# Edits to a minibinder against an aphid PHD-type protein

The starting design was a 70-residue, three-helix minibinder against a PHD-type domain-containing protein from Macrosiphum euphorbiae, whose sequence here may represent a single domain.

Target: MKSIGEHMLRLRKKVLGLVPFEKLDVLTRHFEMLIWFVDKDVASIAVSGNGFISETAIENNPNNIHCAVLDSNLAIDDIKRYFDNDGWAALKQVVDIKRINPTWICKCCNEDSSNNSICCNRCLEWFHFKCVNVKTTLKKKIWFCRICKETYD

Starting design: MASDEELRAEAVEIVEELIERVLDLDYLEGIRRKLRSLIEQAKKGGASDRIREALERILEAVERRERRRQ

In silico complex, binder last:
């Protein structure tokens, strides 16, 4: 008989530490930024101090790159150390292309979210106010989407 | 004494577990002790700066998660 307690313990082991992205520890923050550009396996190996990410590992379609790179306050150079020279050049190229033609897409409906939208402080995705049932008068500086609340809280 | 290859494999395993966000305090304490041992082995064995620094960043991540659990 699998106990309810064993199942709840597994859930608790997976969900802790819902904080804004900028307050994540260095390892986690670097890993999260890397997966914007490379597969999770590649990112895990890189942050573990193993090898350098090459050009061939890097997502080259700017439409597949996370919109967080459009935030001028984001220190993308923090992850430069994980790339060889060609890999870093490829990353900068795709970021430059995305910054020239910026797009924000609501994660709920996949439509343009450049207006009437709120950003989750953990995953940095944008959502229309109506898609997440948030009133336009919300004055909170910090907001977390339901997915992050279910994953990390 | 762990070789560079062994240190690298241990680091990958620990990172993958932390990515799953396993935050049991007893587990985190065990991982912290293991990381301190691996870091000492890296220093004594002359491991590359890169793996030693990675282990130290992993240790910082564990210690930060422990503080949040208090």

The binder engaged mainly through its first and third helices. From helix 1, Arg8, Val12, Val15 and Ile19 met the target's Val47–Asn50 stretch, Leu27 and Phe31. Helix 3 ran from the target's Gly49–Phe52 loop, met by Arg50, to its Lys23–Thr28 segment, met by Ala61, Arg64, Arg65 and Arg68. All structures and effects described here were computed, with the predicted interface as the basis for comparison, and none was measured.

## V12Q/A61S

This variant, edited in helices 1 and 3, was predicted to improve binding and became the current lead. Gln12 lay against the target's Ser48, as valine had. Ser61 kept alanine's packing on the target's Asp25 and Leu27 and added a hydrogen bond to Asp25. A small hydroxyl plausibly suited that carboxylate, but the pose also shifted, and neither edit could be credited alone.

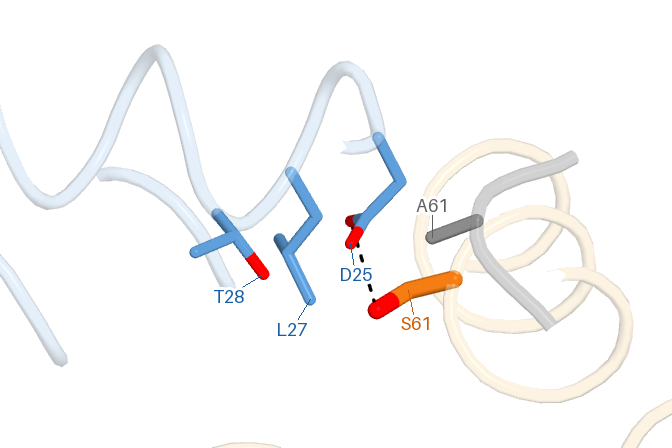
A61S beside target Asp25, Leu27 and Thr28, with the old side chain gray, the new one orange and target residues blue. Throughout, dashed lines are the polar contacts of just the one model drawn; the text goes by what most predictions agree on, which may be fewer bonds.

## A54V/R69K

These helix 3 edits were expected to reduce affinity sharply. Ala54 had grazed the target's Val47, Ser48 and Gly49, while Arg69 had no steady partner. The variant had no reliable pose. A branched valine may have crowded the space at position 54, although its effect was not isolated.

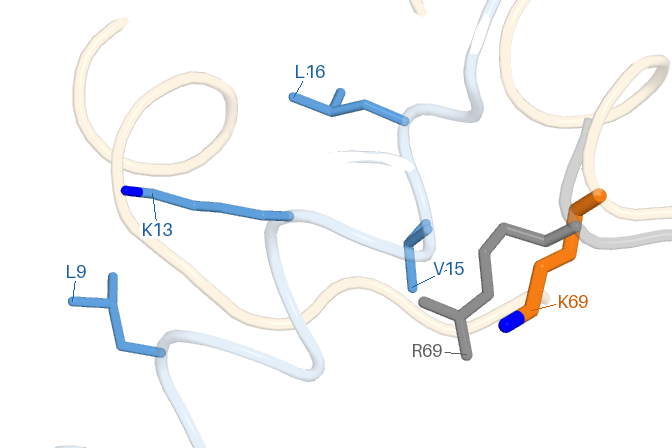
R69K with target Leu9, Lys13, Val15 and Leu16.

## A11Q/R57Y

A11Q in helix 1 with R57Y in helix 3 came out behind in the prediction. Ala11 had rested on the target's Ser48. Arg57 had touched target Val26 and hydrogen-bonded to Tyr82, despite the like charge of nearby Arg81. The variant could not be placed confidently; added bulk at position 11 or the loss of arginine's flexible reach could have been responsible.

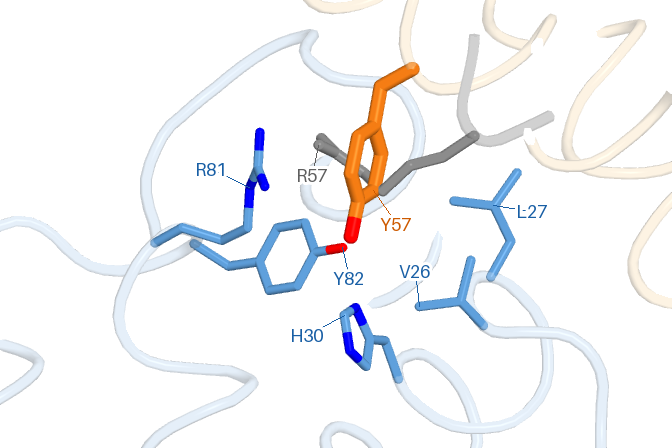
R57Y with target Val26, Leu27, His30, Arg81 and Tyr82.

## V15S/R50H

The model made binding far less likely with V15S in helix 1 and R50H in helix 3. Binder Val15 had packed on the target's Ser48, and Arg50 had lain along its Gly49–Phe52 loop, bonding to the Gly51 backbone. No dependable pose remained. Serine offers less nonpolar surface than valine, and a histidine ring may have fitted the loop poorly.

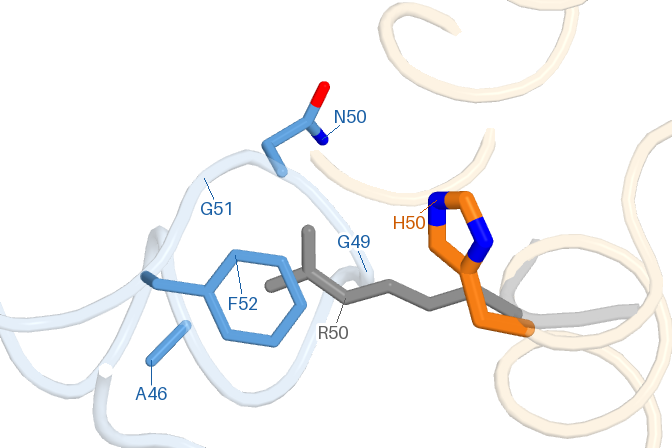
R50H, laid onto the earlier design's pose, with target Gly49, Asn50, Gly51 and Phe52.

## R64Q

This single edit in helix 3 was predicted to boost binding greatly, and it was carried forward. Arg64 had hydrogen-bonded to the backbone of target Lys23; glutamine bonded to the Val26 backbone instead and still packed on Asp25. Elsewhere, binder Gln12 gained hydrogen bonds to target Ser44 and Ser48, and binder Leu18 reached target Leu27 as Ile58 left it. A shorter side chain without positive charge apparently let the binder settle better.

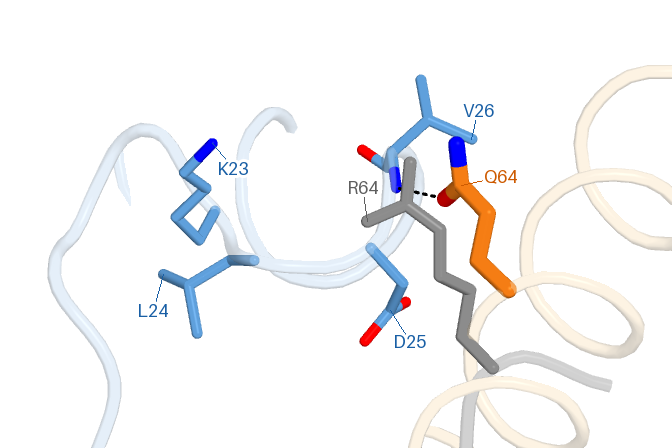
R64Q with target Lys23, Leu24, Asp25 and Val26.

## R8E/A11P

Together, these helix 1 edits were predicted to impair binding severely. Arg8 had hydrogen-bonded to the target's Gly49 backbone and lain against Asn50, with Ala11 on Ser48. The model found no trustworthy pose. Glutamate cannot donate hydrogen bonds as arginine's side chain does, and proline disrupts helices, so either edit could have dislodged this end.

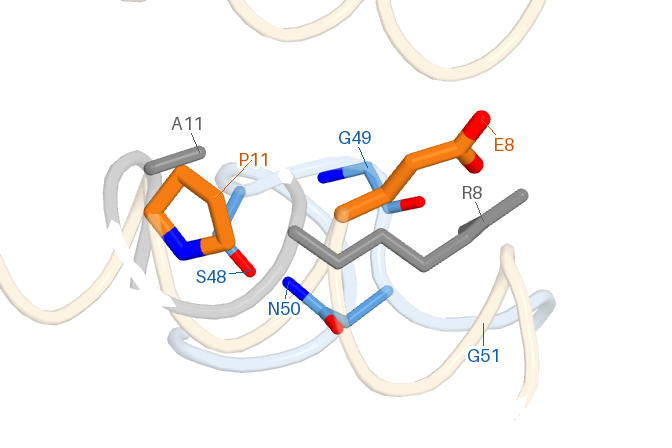
R8E and A11P, laid onto the earlier design's pose, with target Ser48, Gly49, Asn50 and Gly51.

## L18Y/I58Y

Tyrosines at position 18 in helix 1 and position 58 in helix 3 put the variant far behind in the prediction. Leu18 had packed on the target's Leu27, and Ile58 had only skimmed Val47 and Ser48. The pose became uncertain, perhaps because the aromatic rings overfilled space suited to aliphatic side chains.

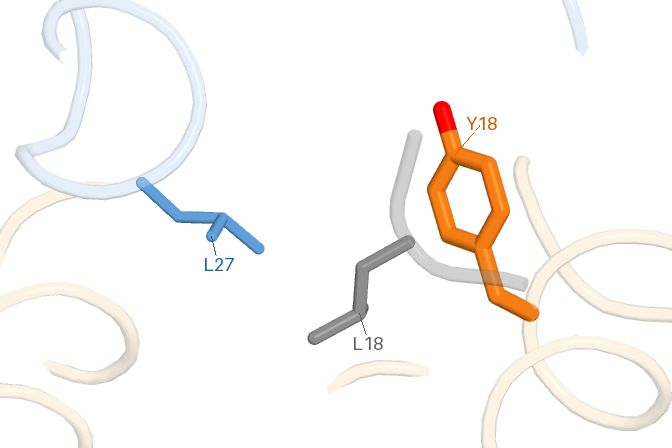
L18Y, laid onto the earlier design's pose, with target Leu27.

## I19L/E60Q

These edits, in helices 1 and 3, left predicted binding essentially unchanged and were not kept. Leu19 retained isoleucine's contact with target Phe31 and exchanged Ser44 for Leu27. Gln60 lay on target Val26 just as glutamate had. Both replacements were close in size to the originals, which probably preserved the packing.

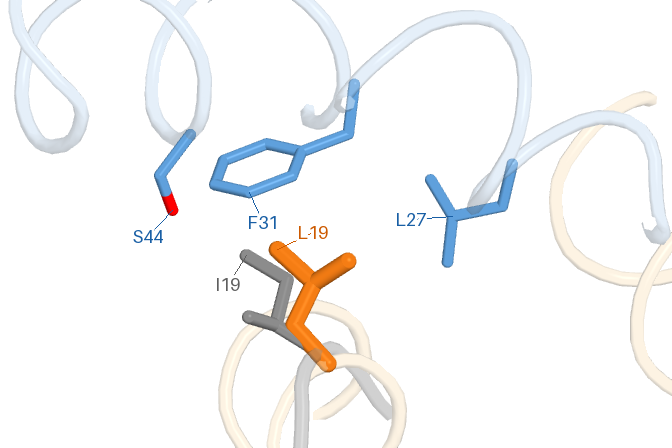
I19L with target Leu27, Phe31 and Ser44.

## Q12I/Q64R

Affinity was expected to fall steeply with Q12I in helix 1 and Q64R in helix 3. Gln12 had hydrogen-bonded to the target's Ser44 and Ser48, and Gln64 to its Val26 backbone. No confident placement emerged. Restoring Arg64 undid a large predicted gain and might have been sufficient, so isoleucine's share was unclear.

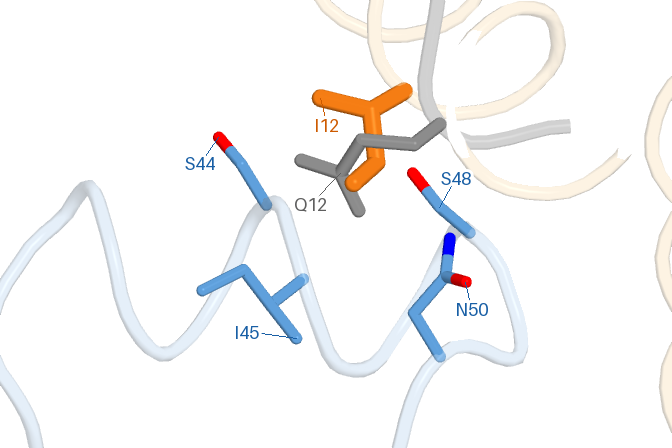
Q12I with target Ser44, Ile45, Ser48 and Asn50.

## Q12K/D24G

Q12K in helix 1, paired with D24G in the following loop, was predicted to diminish binding markedly. Gln12 had fitted against target Ser44, Ile45 and Ser48, whereas Asp24 had no stable contact. The variant lacked a reliable pose. A long, charged lysine may have suited that uncharged patch poorly, or glycine may have loosened the binder's loop.

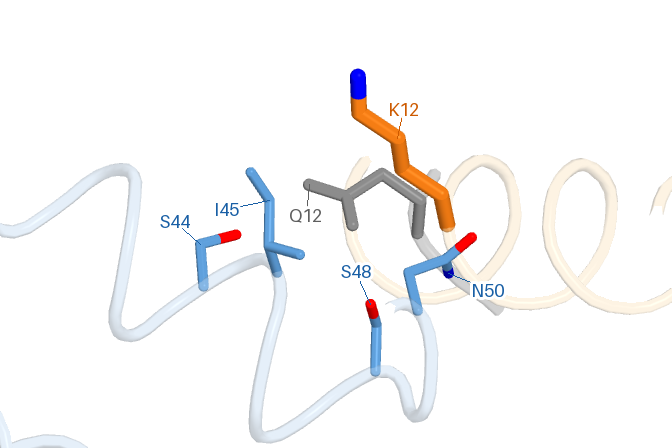
Q12K, laid onto the earlier design's pose, with target Ser44, Ile45, Ser48 and Asn50.

## R50Q/R69Q

Replacing these helix 3 arginines was expected to enhance affinity, and the variant became the current lead. Gln50 kept the packing on target Gly49 and Phe52 but gave up arginine's hydrogen bonds to the loop backbone. Arg69 had lain on target Val15, while Gln69 only brushed Lys14. The contacts did not explain the gain, though shedding positive charge near the target's basic residues may have helped.

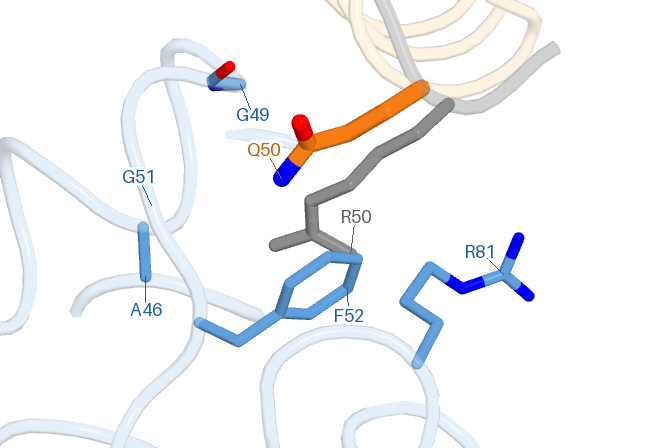
R50Q with target Gly49, Gly51, Phe52 and Arg81.

## V22P

Proline just after helix 1 made no appreciable difference in the prediction and was not retained. Val22 had grazed target Lys14, and Pro22 grazed Lys13 and Leu16. Binder Arg68 gained a hydrogen bond to the target's Leu16 backbone, while binder Arg21 moved away from target Arg122 and Tyr152. These peripheral changes seemed to balance out or matter little.

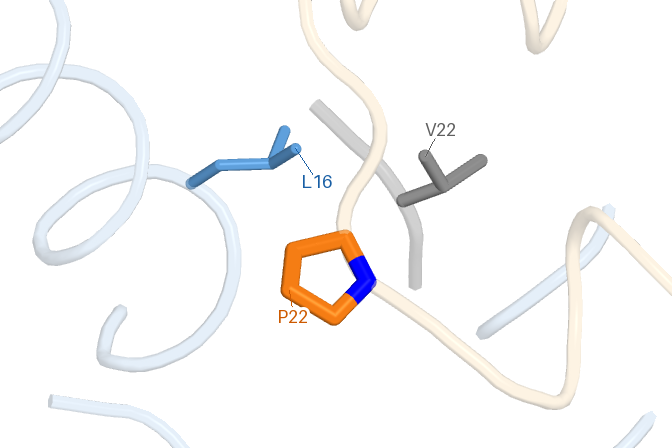
V22P with target Leu16, the old binder laid onto the new pose.

## D24L/R68H

With D24L in the loop and R68H in helix 3, the binder was much less likely to bind, by the model. Position 24 lost its faint contact with target Lys14. Arg68 had packed on target Leu16 and Val19 and bonded to the Lys23 backbone, whereas histidine made only glancing contact. These losses did not establish the cause; replacing an acidic loop residue with leucine could also have been costly.

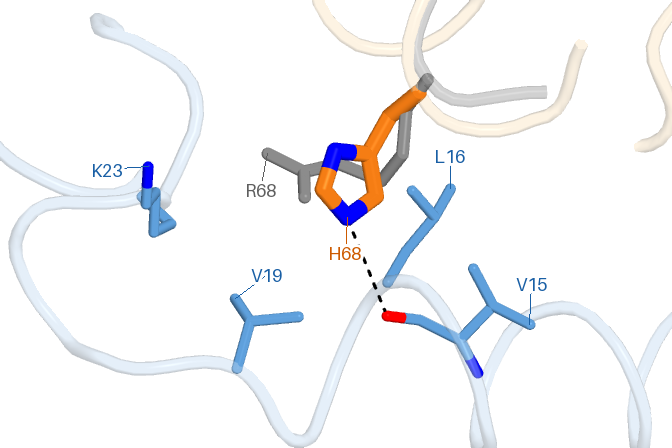
R68H with target Val15, Leu16, Val19 and Lys23, the old binder laid onto the new pose.

## M1P

This edit at the binder's N-terminus was neutral in the prediction and was dropped. Neither methionine nor proline held any contact with the target, consistent with a position outside the interface.

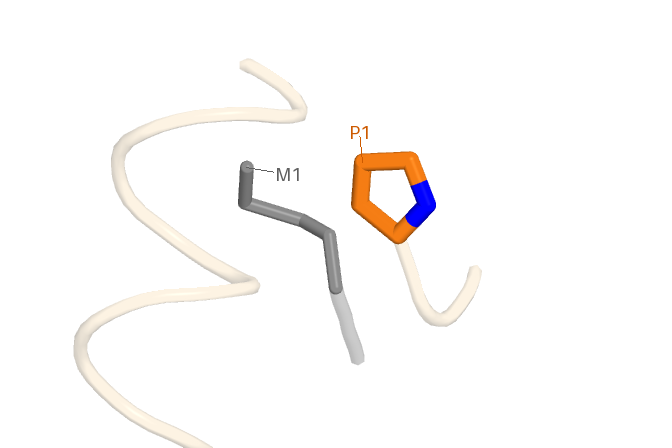
M1P, with no target residue close enough to be drawn.

## Q64R/R68E

This helix 3 pair was predicted to impair binding greatly. Arg64 returned to the backbone of target Lys23, abandoning glutamine's bond to Val26. Glu68 lost arginine's contacts with target Leu16, Val19 and Lys23, and binder Glu60 left Val26. The result again suggested that arginine suited position 64 poorly, although Glu68 may have contributed.

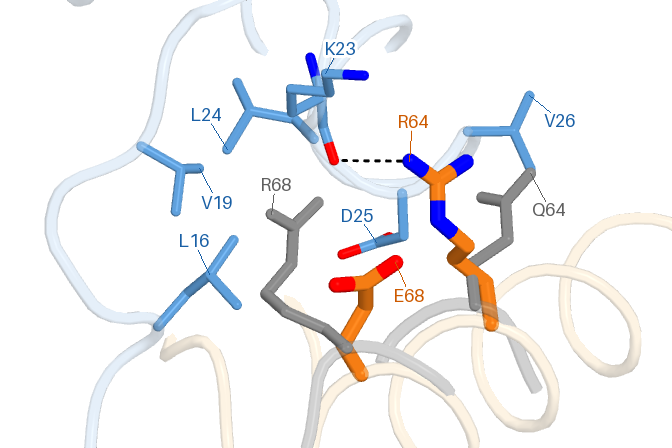
Q64R and R68E with target Leu16, Val19, Lys23, Asp25 and Val26.

## Y27E/Q64E

Glutamates in helices 2 and 3 came out level with the current lead in the prediction and were not adopted. Binder position 27 had no steady partner before or after. Glu64 still packed on target Asp25 but lost the hydrogen bond to Val26. Glutamine's advantage over arginine may therefore have owed more to size or charge than to that bond.

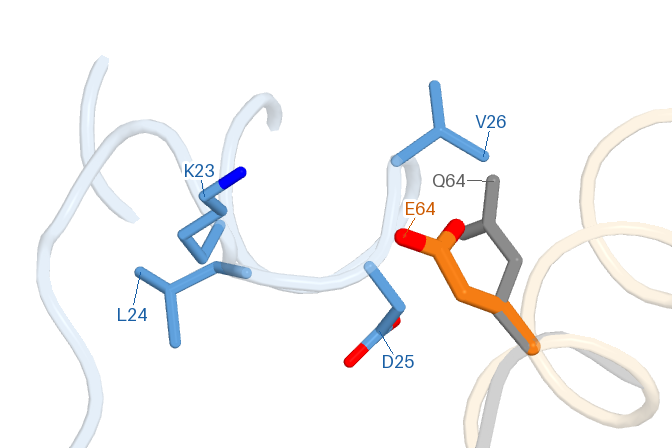
Q64E with target Lys23, Leu24, Asp25 and Val26, the old binder laid onto the new pose.

## R68A

Shortening this side chain near the end of helix 3 left expected affinity about the same, and the edit was not kept. Alanine lost the packing on target Leu16 and Val19 and the bond to the Lys23 backbone. Those contacts thus appeared dispensable, so the earlier His68 and Glu68 variants probably suffered from their partner edits or from the particular residues introduced.

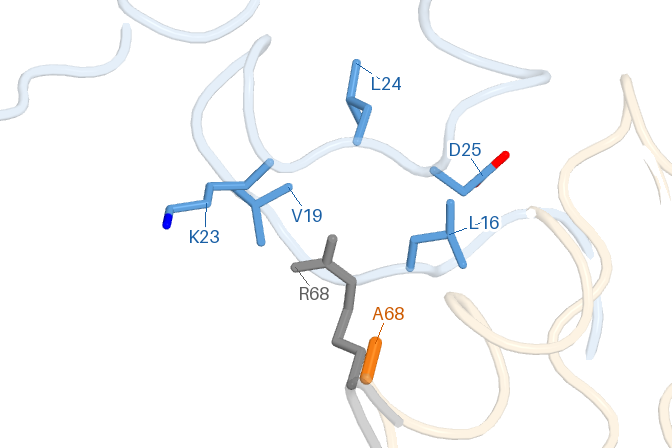
R68A with target Leu16, Val19, Lys23, Leu24 and Asp25.

## Q12A/E60D

Smaller residues in helices 1 and 3 neither boosted nor diminished predicted binding, and the current lead stood. Gln12 by now only skimmed the target around Ser48 and Asn50, as did alanine. Asp60 loosened glutamate's contact with target Val26. Neither position seemed to need a long side chain.

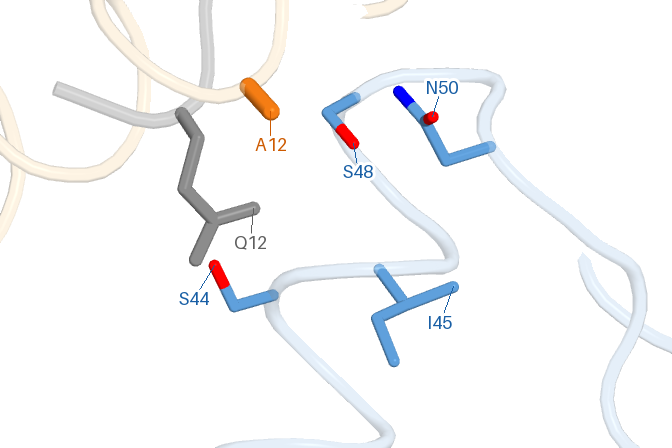
Q12A with target Ser44, Ile45, Ser48 and Asn50.

## L23P/Y27E

L23P in the loop with Y27E in helix 2 was predicted to improve binding, and both edits were kept. Leu23 had packed on target Lys14, Val15 and Leu16, with a backbone hydrogen bond to Lys14; proline only grazed Arg12 and Val15. Glu27 formed a salt bridge with target Arg12, which also gained hydrogen bonds from the backbone of binder Arg21 and Val22. Because Glu27 had found no partner alongside Q64E, proline may have reshaped the loop to permit this pairing.

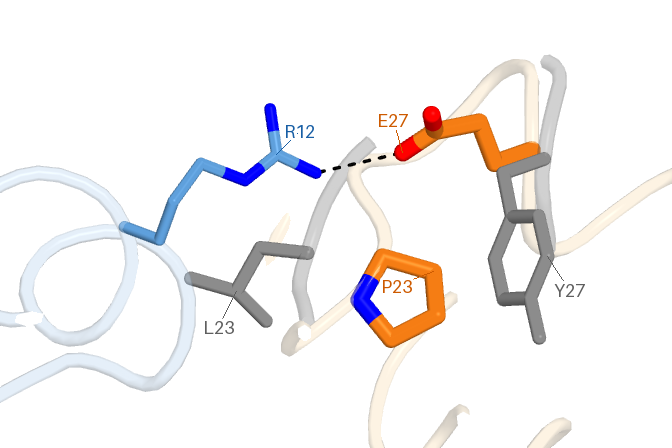
L23P and Y27E with target Arg12, the old binder laid onto the new pose.

## Combined edits and interface preferences

The best design carried V12Q/L23P/Y27E/R50Q/A61S/R64Q/R69Q. It came out far ahead of the starting design in the prediction, with a confidently modelled interface.

Final design: MASDEELRAEAQEIVEELIERVPDLDELEGIRRKLRSLIEQAKKGGASDQIREALERILESVEQRERRQQ

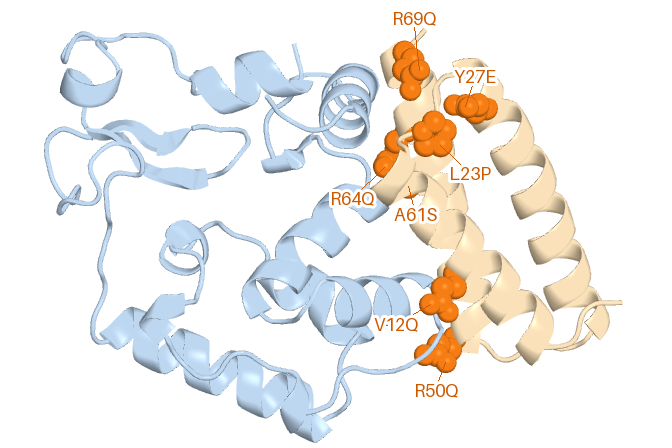
The whole final complex, with the target pale blue, the binder pale orange and side chains that differ from the start as orange spheres.

The predictions favored a helix 1 with Arg8 at the target's Gly49 and Asn50, a small Ala11 against Ser48, and aliphatic residues at binder positions 15, 18 and 19 over target Val47, Leu27 and Phe31. On helix 3, they favored compact polar residues, Ser61 and Gln64, around target Asp25 and Val26, with Arg65 pairing with Asp25 and Arg57 bonding to Tyr82. Glutamines at positions 50 and 69 were preferred as a pair, as were Pro23 and an acidic Glu27 facing target Arg12. Binder positions 1, 22 and 60 tolerated the changes tried, and positions 12 and 68 accepted alanine.

The clearest residue to avoid was arginine at position 64. The predictions also disfavored variants with bulkier residues at positions 11, 18, 54 and 58, proline within helix 1, or a replacement for binder Arg8, Val15, Asp24 or Arg57, although each of those warnings came from paired edits.